Target, a TnsA endonuclease N-terminal domain-containing protein from an unclassified Vibrio: MVARVIPMNYRNITGTVSLKRTTQSRMSIAFESSLERDFVALLDASDDVREIEEQPVQIKYKVSNENSFRTYTPDTLYTLKSGEKVLCEVKYRKDLFEHWDTLKPKFKAAIRYAKEKGWTFKIFTEKEIQCVWLSNMKFLFRFNSINPEPTQISSILSAIESVRHCEIRELLPILSASKQTQAEYFPIIWNLILKKDIQCDLNKPLTSATEIWVNITENV

Starting design, a 65-residue minibinder: MINLKEFAKKKGIDAIEFFFVAIYLKVNNGFSLENLDDLDFDKFSEEDFEKLYKKFLKYKKKKKR

Computed backbone of the complex, before any changes:
């Protein structure tokens, strides 16, 4: 069973691709693509990324003196708020290292293609993609389907607001003297973090020592 | 001619890490690749690898702190 980890707001941003192509792409992505799916999740979470398109272009190129074309479809094209576009390949470091000589011709073709379009070509690996933020979001998604009582939600949010910020473990005694009841609040707190009702630094591992706060409603 | 894997083994360093630091020194943020010919390691002499190794050590030292 695969738990669906955020990005909730990104699920199917690229759902504007055709159903047939999207279905085939998603099946292929799901099988090999815990890394490619993870990459798309990171892009969706970036404030600087405006658009994401999976399998955006098929690039035809020649190798050596061959008269026939080969084809290459990079994994992703993303657009920054500046308008800059980045054509991307996602691959594990081991695969890049072991197959570098066979991969180079298509990467050269992608570089030339991107340059003609005024784009940049980049390669991303697990070292850039599989980070603490993503691990935290996968953990939090386990709590997506719980349905906290409104009074529990109000109690938690009010308590955090009154102390301005605190560690989760410091909040629990404020909410209840009962250790059993305190333990029942953890899933609710995780759910509220997932829904962005509670704020924390998602670039640090989530623990009972995680510092949390609530944002005061800002005037638009 | 020594290859990158054999050179890394001789220096007691991880070949995959050495490979990626070499690429990183040629590109900015992510692997923005402008020219792949500079990464044609099959054509490197041992002197070329030694120069790269000095840069690798400098990179490792900077990253450690």
């Amino acid at each position: 069973m695969v738990a669906r980890v955020i990005p909730m707001n990104y699920r199917n941003i690229t759902g504007t691709v055709s159903l047939k192509r999207t279905t085939q792409s998603r099946m292929s992505i799901a099988f090999e693509s815990s890394l490619e799916r993870d990459f798309v999740a990171l892009l969706d979470a970036s404030d600087d990324v405006r658009e994401i398109e999976e399998q955006p272009v098929q690039i035809k190129y020649k190798v050596s003196n061959e008269n026939s074309f080969r084809t290459y479809t990079p994994d992703t094209l993303y657009t920054l708020k500046s308008g800059e576009k980045v054509l991307c390949e996602v691959k594990y470091r081991k695969d890049l290292f072991e197959h570098w000589d066979t991969l180079k011709p298509k990467f050269k073709a992608a570089i030339r293609y991107a340059k003609e379009k005024g784009w940049t070509f980049k390669i991303f690996t697990e070292k850039e993609i599989q980070c603490v933020w993503l691990s935290n979001m996968k953990f939090l998604f386990r709590f997506n389907s719980i349905n906290p009582e409104p009074t529990q939600i109000s109690s938690i949010l009010s308590a955090i607001e009154s102390v301005r910020h605190c560690e989760i473990r410091e909040l629990l005694p404020i909410l209840s003297a009962s250790k059993q009841t305190q333990a029942e609040y953890f899933p609710i707190i995780w759910n509220l973090i997932l829904k962005k009702d509670i704020q924390c630094d998602l670039n640090k591992p989530l623990t009972s020592a995680t510092e949390i706060w609530v944002n005061i409603t800002e005037n638009v | 001619m020594i290859n990158l894997k054999e050179f890394a083994k001789k220096k007691g360093i991880d070949a995959i890490e050495f490979f990626f630091v070499a690429i990183y020194l040629k590109v900015n943020n992510g692997f923005s690749l402008e020219n792949l010919d500079d990464l044609d390691f099959d054509k490197f002499s041992e002197e070329d690898f030694e120069k790269l190794y000095k840069k690798f050590l400098k990179y490792k030292k900077k990253k450690k702190r």

The site is a largely helical patch of the target with an adjoining strand, where hydrophobic side chains such as F97, W100 and I123 lie among lysines and arginines. The binder meets it mainly through helices 2 and 3. Residues numbered up to 65 below are the binder's, and higher numbers are the target's. All structures and outcomes here are computed, not measured. Each mutant is compared with the template, the best design up to that point.

## Mutant 1

L33A+E34R leaves the modelled interface about as good as before. In helix 3, L33 lay against target I111 and I123, while E34 only grazed I111. Neither replacement holds a steady contact and the pose shifts, so the leucine's packing appears dispensable here. The starting design remains the template.

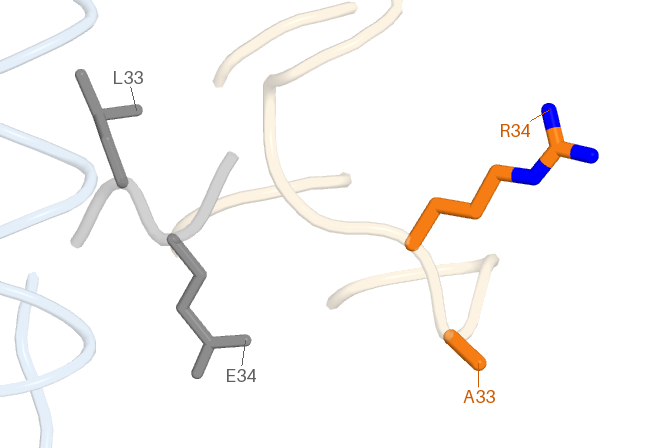
L33A+E34R with the old binder overlaid on the new pose and no target residue near enough to draw; close-ups show old side chains gray, new ones orange and target residues blue. Each close-up shows one of several predicted models, with close polar atoms joined by dashes; the text follows the consensus of the predictions, so the two can differ.

## Mutant 2

With I16E+V27I, the modelled interface improves. In helix 2, E16 keeps the isoleucine's contact with target F97 but not with K94. V27 had no steady partner, whereas the longer I27 reaches target I123, which L33 leaves as the pose shifts. That added hydrophobic reach may help, as may an acid near a basic surface, but the effects cannot be separated. This becomes the template.

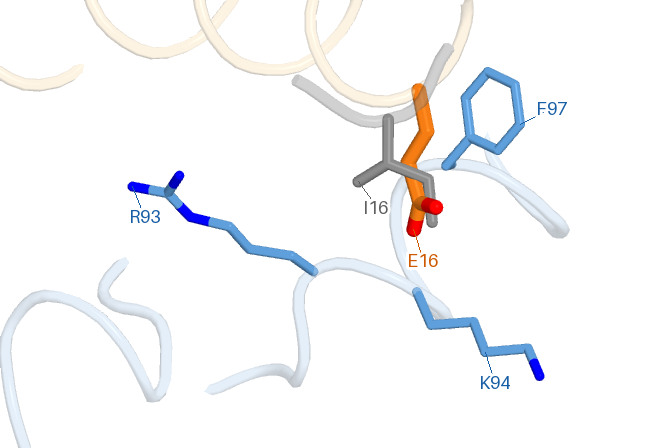
I16E beside target R93, K94 and F97.

## Mutant 3

A15P+L33F is predicted to destabilize the complex. P15 touches target F97 as alanine did, while F33 trades target R112 for I111 and I123. The pose moves, and I27 loses I123. The ring may displace I27, or proline may disturb helix 2. Neither substitution is kept.

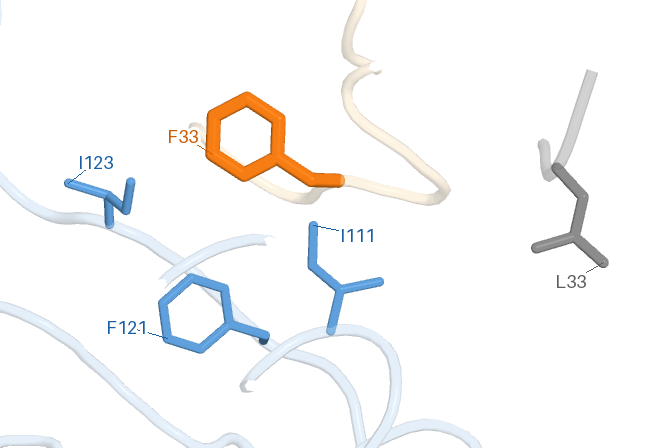
L33F with target I111, F121 and I123, the old binder overlaid on the new pose.

## Mutant 4

E16D+I23L is expected to be a weaker binder and is set aside. Position 16 still meets target F97 and position 23 still meets W100, so the contacts do not explain the decline. Aspartate's poorer helix propensity or leucine's different branching could contribute.

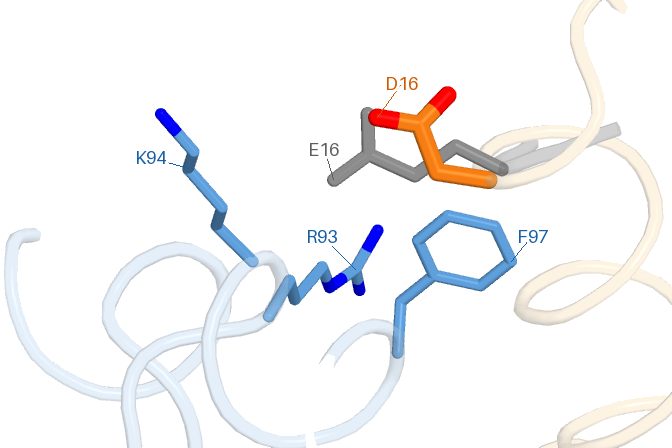
E16D near target R93, K94 and F97.

## Mutant 5

E16L+F19Y makes the modelled interface deteriorate sharply. In the template, E16 rests on target F97, and F19 on L96, F97 and W100. The mutant has no reliable pose from which to read new contacts. A hydroxyl may be unwelcome in that hydrophobic cluster, though the lost charge could also matter. The template stands.

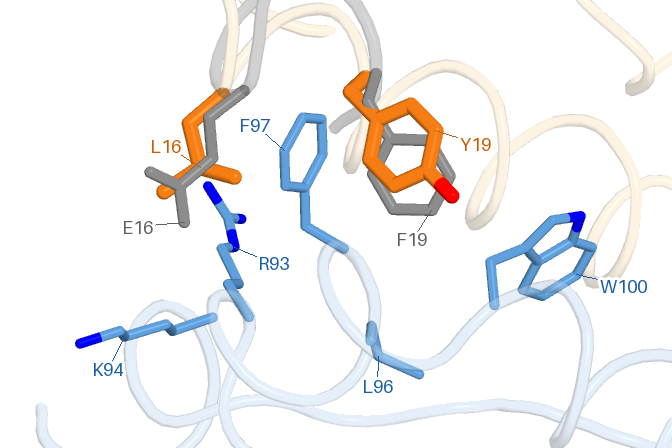
F19Y+E16L with target R93, K94, L96, F97 and W100.

## Mutant 6

F20V+I23V is predicted to stabilize the complex. F20 touched only target R93, whereas V20 adds L96, and V23 retains the contact with W100. Elsewhere, Y24 gains target I123 and E128, and I27 gains F107, although a few contacts lapse, including F19 with L96. Smaller side chains plausibly let helix 2 settle more snugly. Both valines are carried forward.

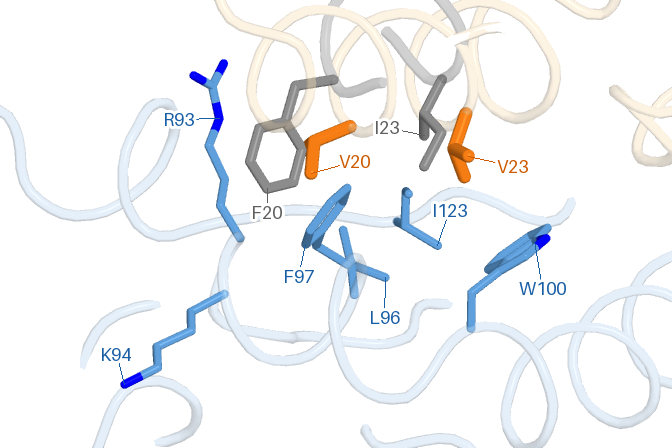
F20V+I23V with target R93, K94, L96, F97, W100 and I123.

## Mutant 7

N28F+D40E is expected to be a much weaker binder and is dropped. N28 lay against target K122 and I123 and hydrogen-bonded to the I123 backbone, while D40, in a loop, only brushed K104. No dependable pose emerges for the mutant. Phenylalanine's side chain cannot form that hydrogen bond, a plausible cause, though D40E may contribute.

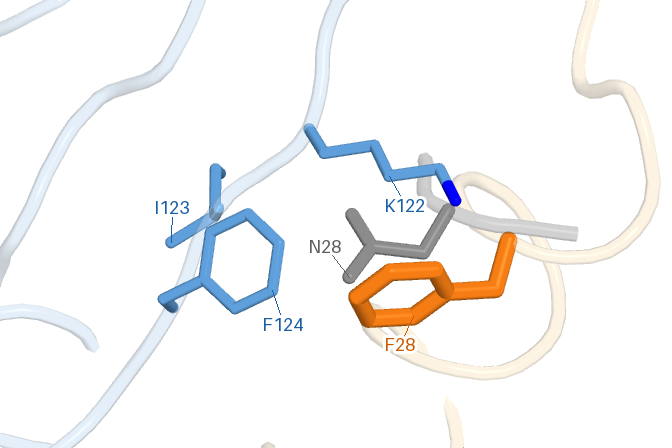
N28F beside target K122, I123 and F124.

## Mutant 8

Under Y24G+D40E, the modelled interface deteriorates greatly. Glycine gives up the tyrosine's packing on target I123 and E128, while E40 grazes K104 just as D40 did. The pose shifts, taking V20 off target L96 and I27 off F107 and F121. Losing a large side chain and loosening helix 2 seems the likelier cause, though D40E is not cleared. The template is unchanged.

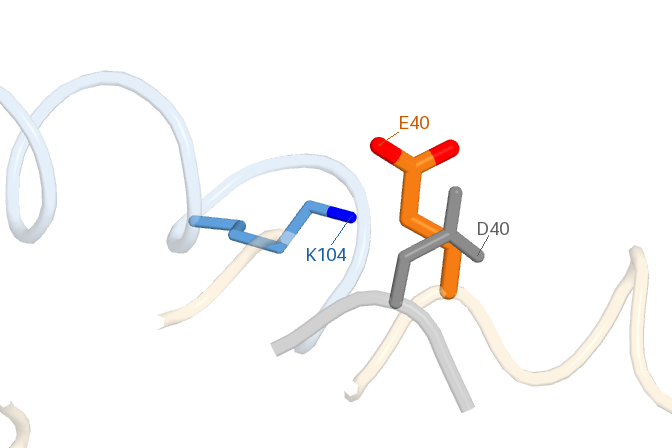
D40E next to target K104.

## Mutant 9

L36F+K63L is predicted to destabilize the complex. L36 nestled against target K108 and R112, whose long carbon stems can accommodate a leucine, but F36 finds no lasting contact. In helix 4, L63 loses the lysine's faint contact with target K127 and E128. Position 36 gives up more and is the likelier culprit. Both substitutions are discarded.

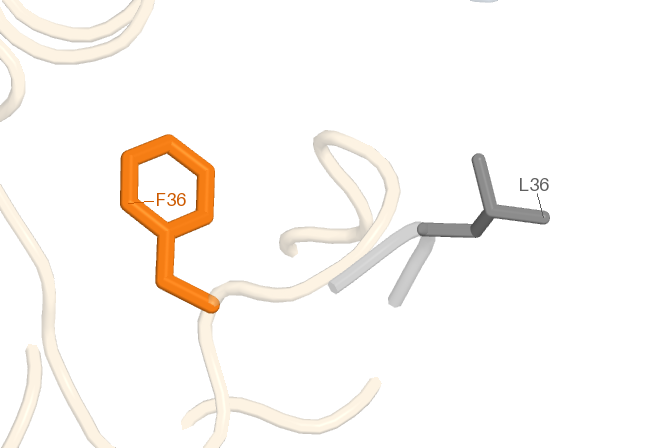
L36F with the old binder overlaid on the new pose and no target residue within drawing range.

## Mutant 10

For N28A+E34R, the modelled interface deteriorates severely. A28 loses the asparagine's packing and its hydrogen bond to the target I123 backbone, and R34 loses the salt bridge E34 makes with target K115 in this template. The binder shifts, and I27 leaves F107 and K122. E34R was tolerated in mutant 1, which points toward N28, but no salt bridge was at stake then. Neither is retained.

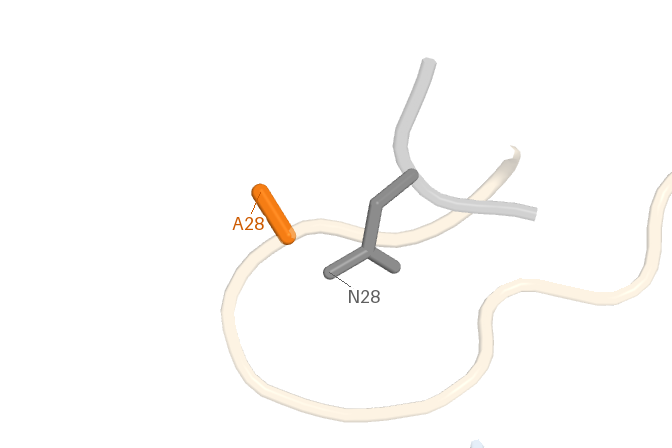
N28A with the old binder overlaid on the new pose and no target residue close enough to show.

## Mutant 11

E16D+F19Y is expected to bind far more weakly, so the template stays. D16 still touches target F97, and Y19 keeps F97 and W100 while adding a hydrogen bond to W100. These contacts do not account for the loss. Both F19Y mutants fare very badly, suggesting a cost to burying the hydroxyl, but both also replace E16.

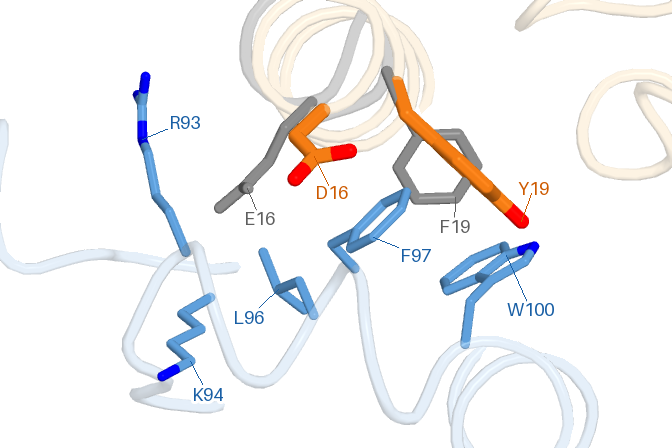
F19Y+E16D among target R93, K94, L96, F97 and W100.

## Mutant 12

A15E+A22G improves the modelled interface. A15 hardly reached target F97 in the template, whereas the longer E15 lies against it. Position 22 has no steady contact as either residue. F31 also picks up target I111, and L33 picks up R112. Glutamate may supply both packing and a charge suited to this basic site, though glycine could help indirectly. The pair enters the template.

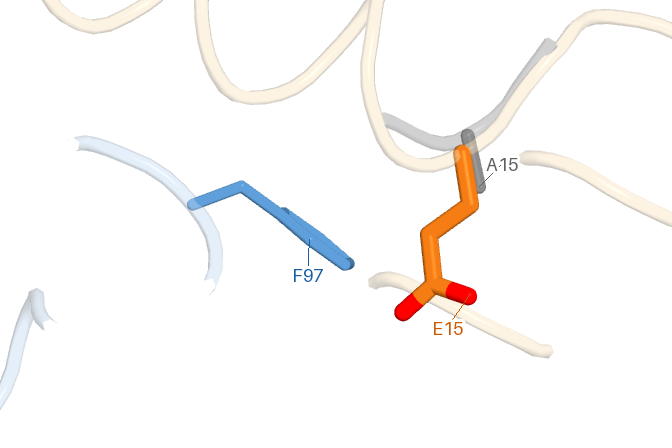
A15E beside target F97.

## Mutant 13

E17D+D48T is predicted to leave the stability of the complex about the same. D17 forms a salt bridge with target R93, which E17 only skimmed, and position 48 in helix 4 stays out of contact. The L39 backbone gains a hydrogen bond to target W100, but Y59 loses its own to R93, so gains and losses may cancel. The template is kept.

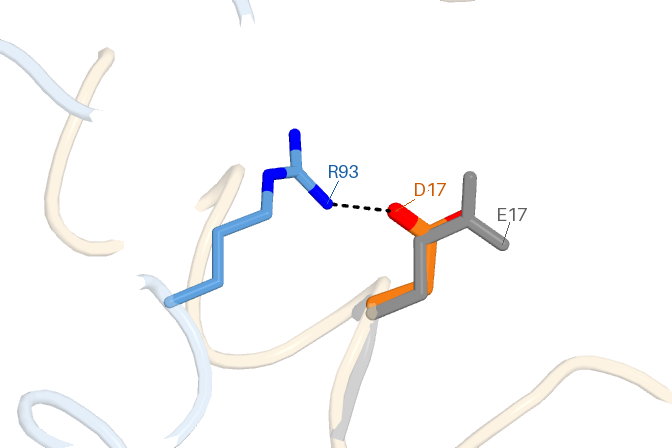
E17D next to target R93.

## Mutant 14

F31V+D40Y is predicted to destabilize the complex greatly. The smaller V31 scarcely reaches target I111, on which F31 rested. D40 bridges target K104 and K108 in this template, whereas uncharged Y40 merely leans on K104. The pose shifts, and I27, L36 and L39 each lose a contact. Either the lost bulk or the lost charge could be responsible, and neither substitution goes forward.

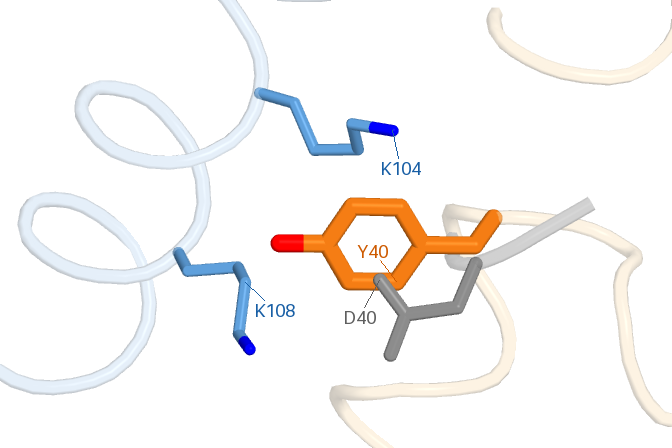
D40Y with target K104 and K108.

## Mutant 15

With E17D+Y24L, the modelled interface holds roughly level. D17 again pairs with target R93 while Y59 loses its hydrogen bond there. L24 keeps target I123 and exchanges E128 for T125. Set against Y24G, this suggests that position 24 needs hydrophobic bulk more than an aromatic ring. The template does not change.

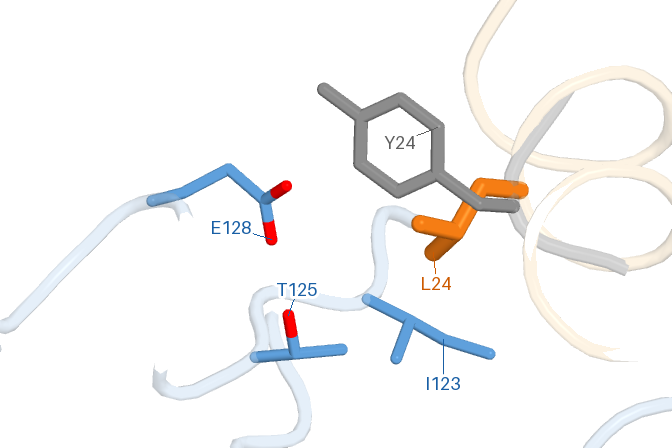
Y24L with target I123, T125 and E128.

## The final design

The best design is mutant 12, carrying A15E+I16E+F20V+A22G+I23V+V27I. It has a confidently modelled interface and is expected to be a far stronger binder than the starting design.

Final sequence: MINLKEFAKKKGIDEEEFFVVGVYLKINNGFSLENLDDLDFDKFSEEDFEKLYKKFLKYKKKKKR

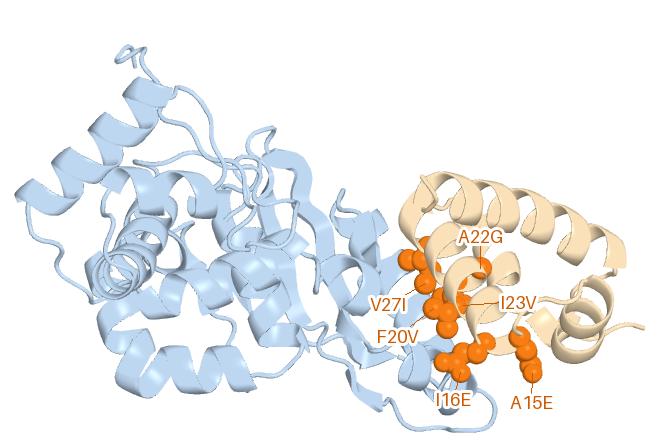
The whole final complex, with the target pale blue, the binder pale orange and side chains that differ from the start as orange spheres.

## What the target wants

Because substitutions came in pairs, individual preferences are inferences. The predictions favor a closely fitted helix 2, with glutamates at 15 and 16 against target F97, phenylalanine at 19 on F97 and W100, and compact valines at 20 and 23 facing L96 and W100. Toward the target strand, they favor tyrosine or leucine at 24, isoleucine at 27 spanning F107 and F121 to I123, and asparagine at 28 to hydrogen-bond with the I123 backbone.

Beyond helix 2, the favored arrangement has F31 on target I111, leucines at 36 and 39 along the stems of basic side chains, and D40 paired with K104 and K108. The predictions argue against proline at 15, aspartate or leucine at 16, tyrosine at 19, glycine at 24, valine at 31, phenylalanine at 33 or 36, and the replacements tried at 28 and 40. An extra salt bridge or hydrogen bond is not enough in itself to improve the modelled interface.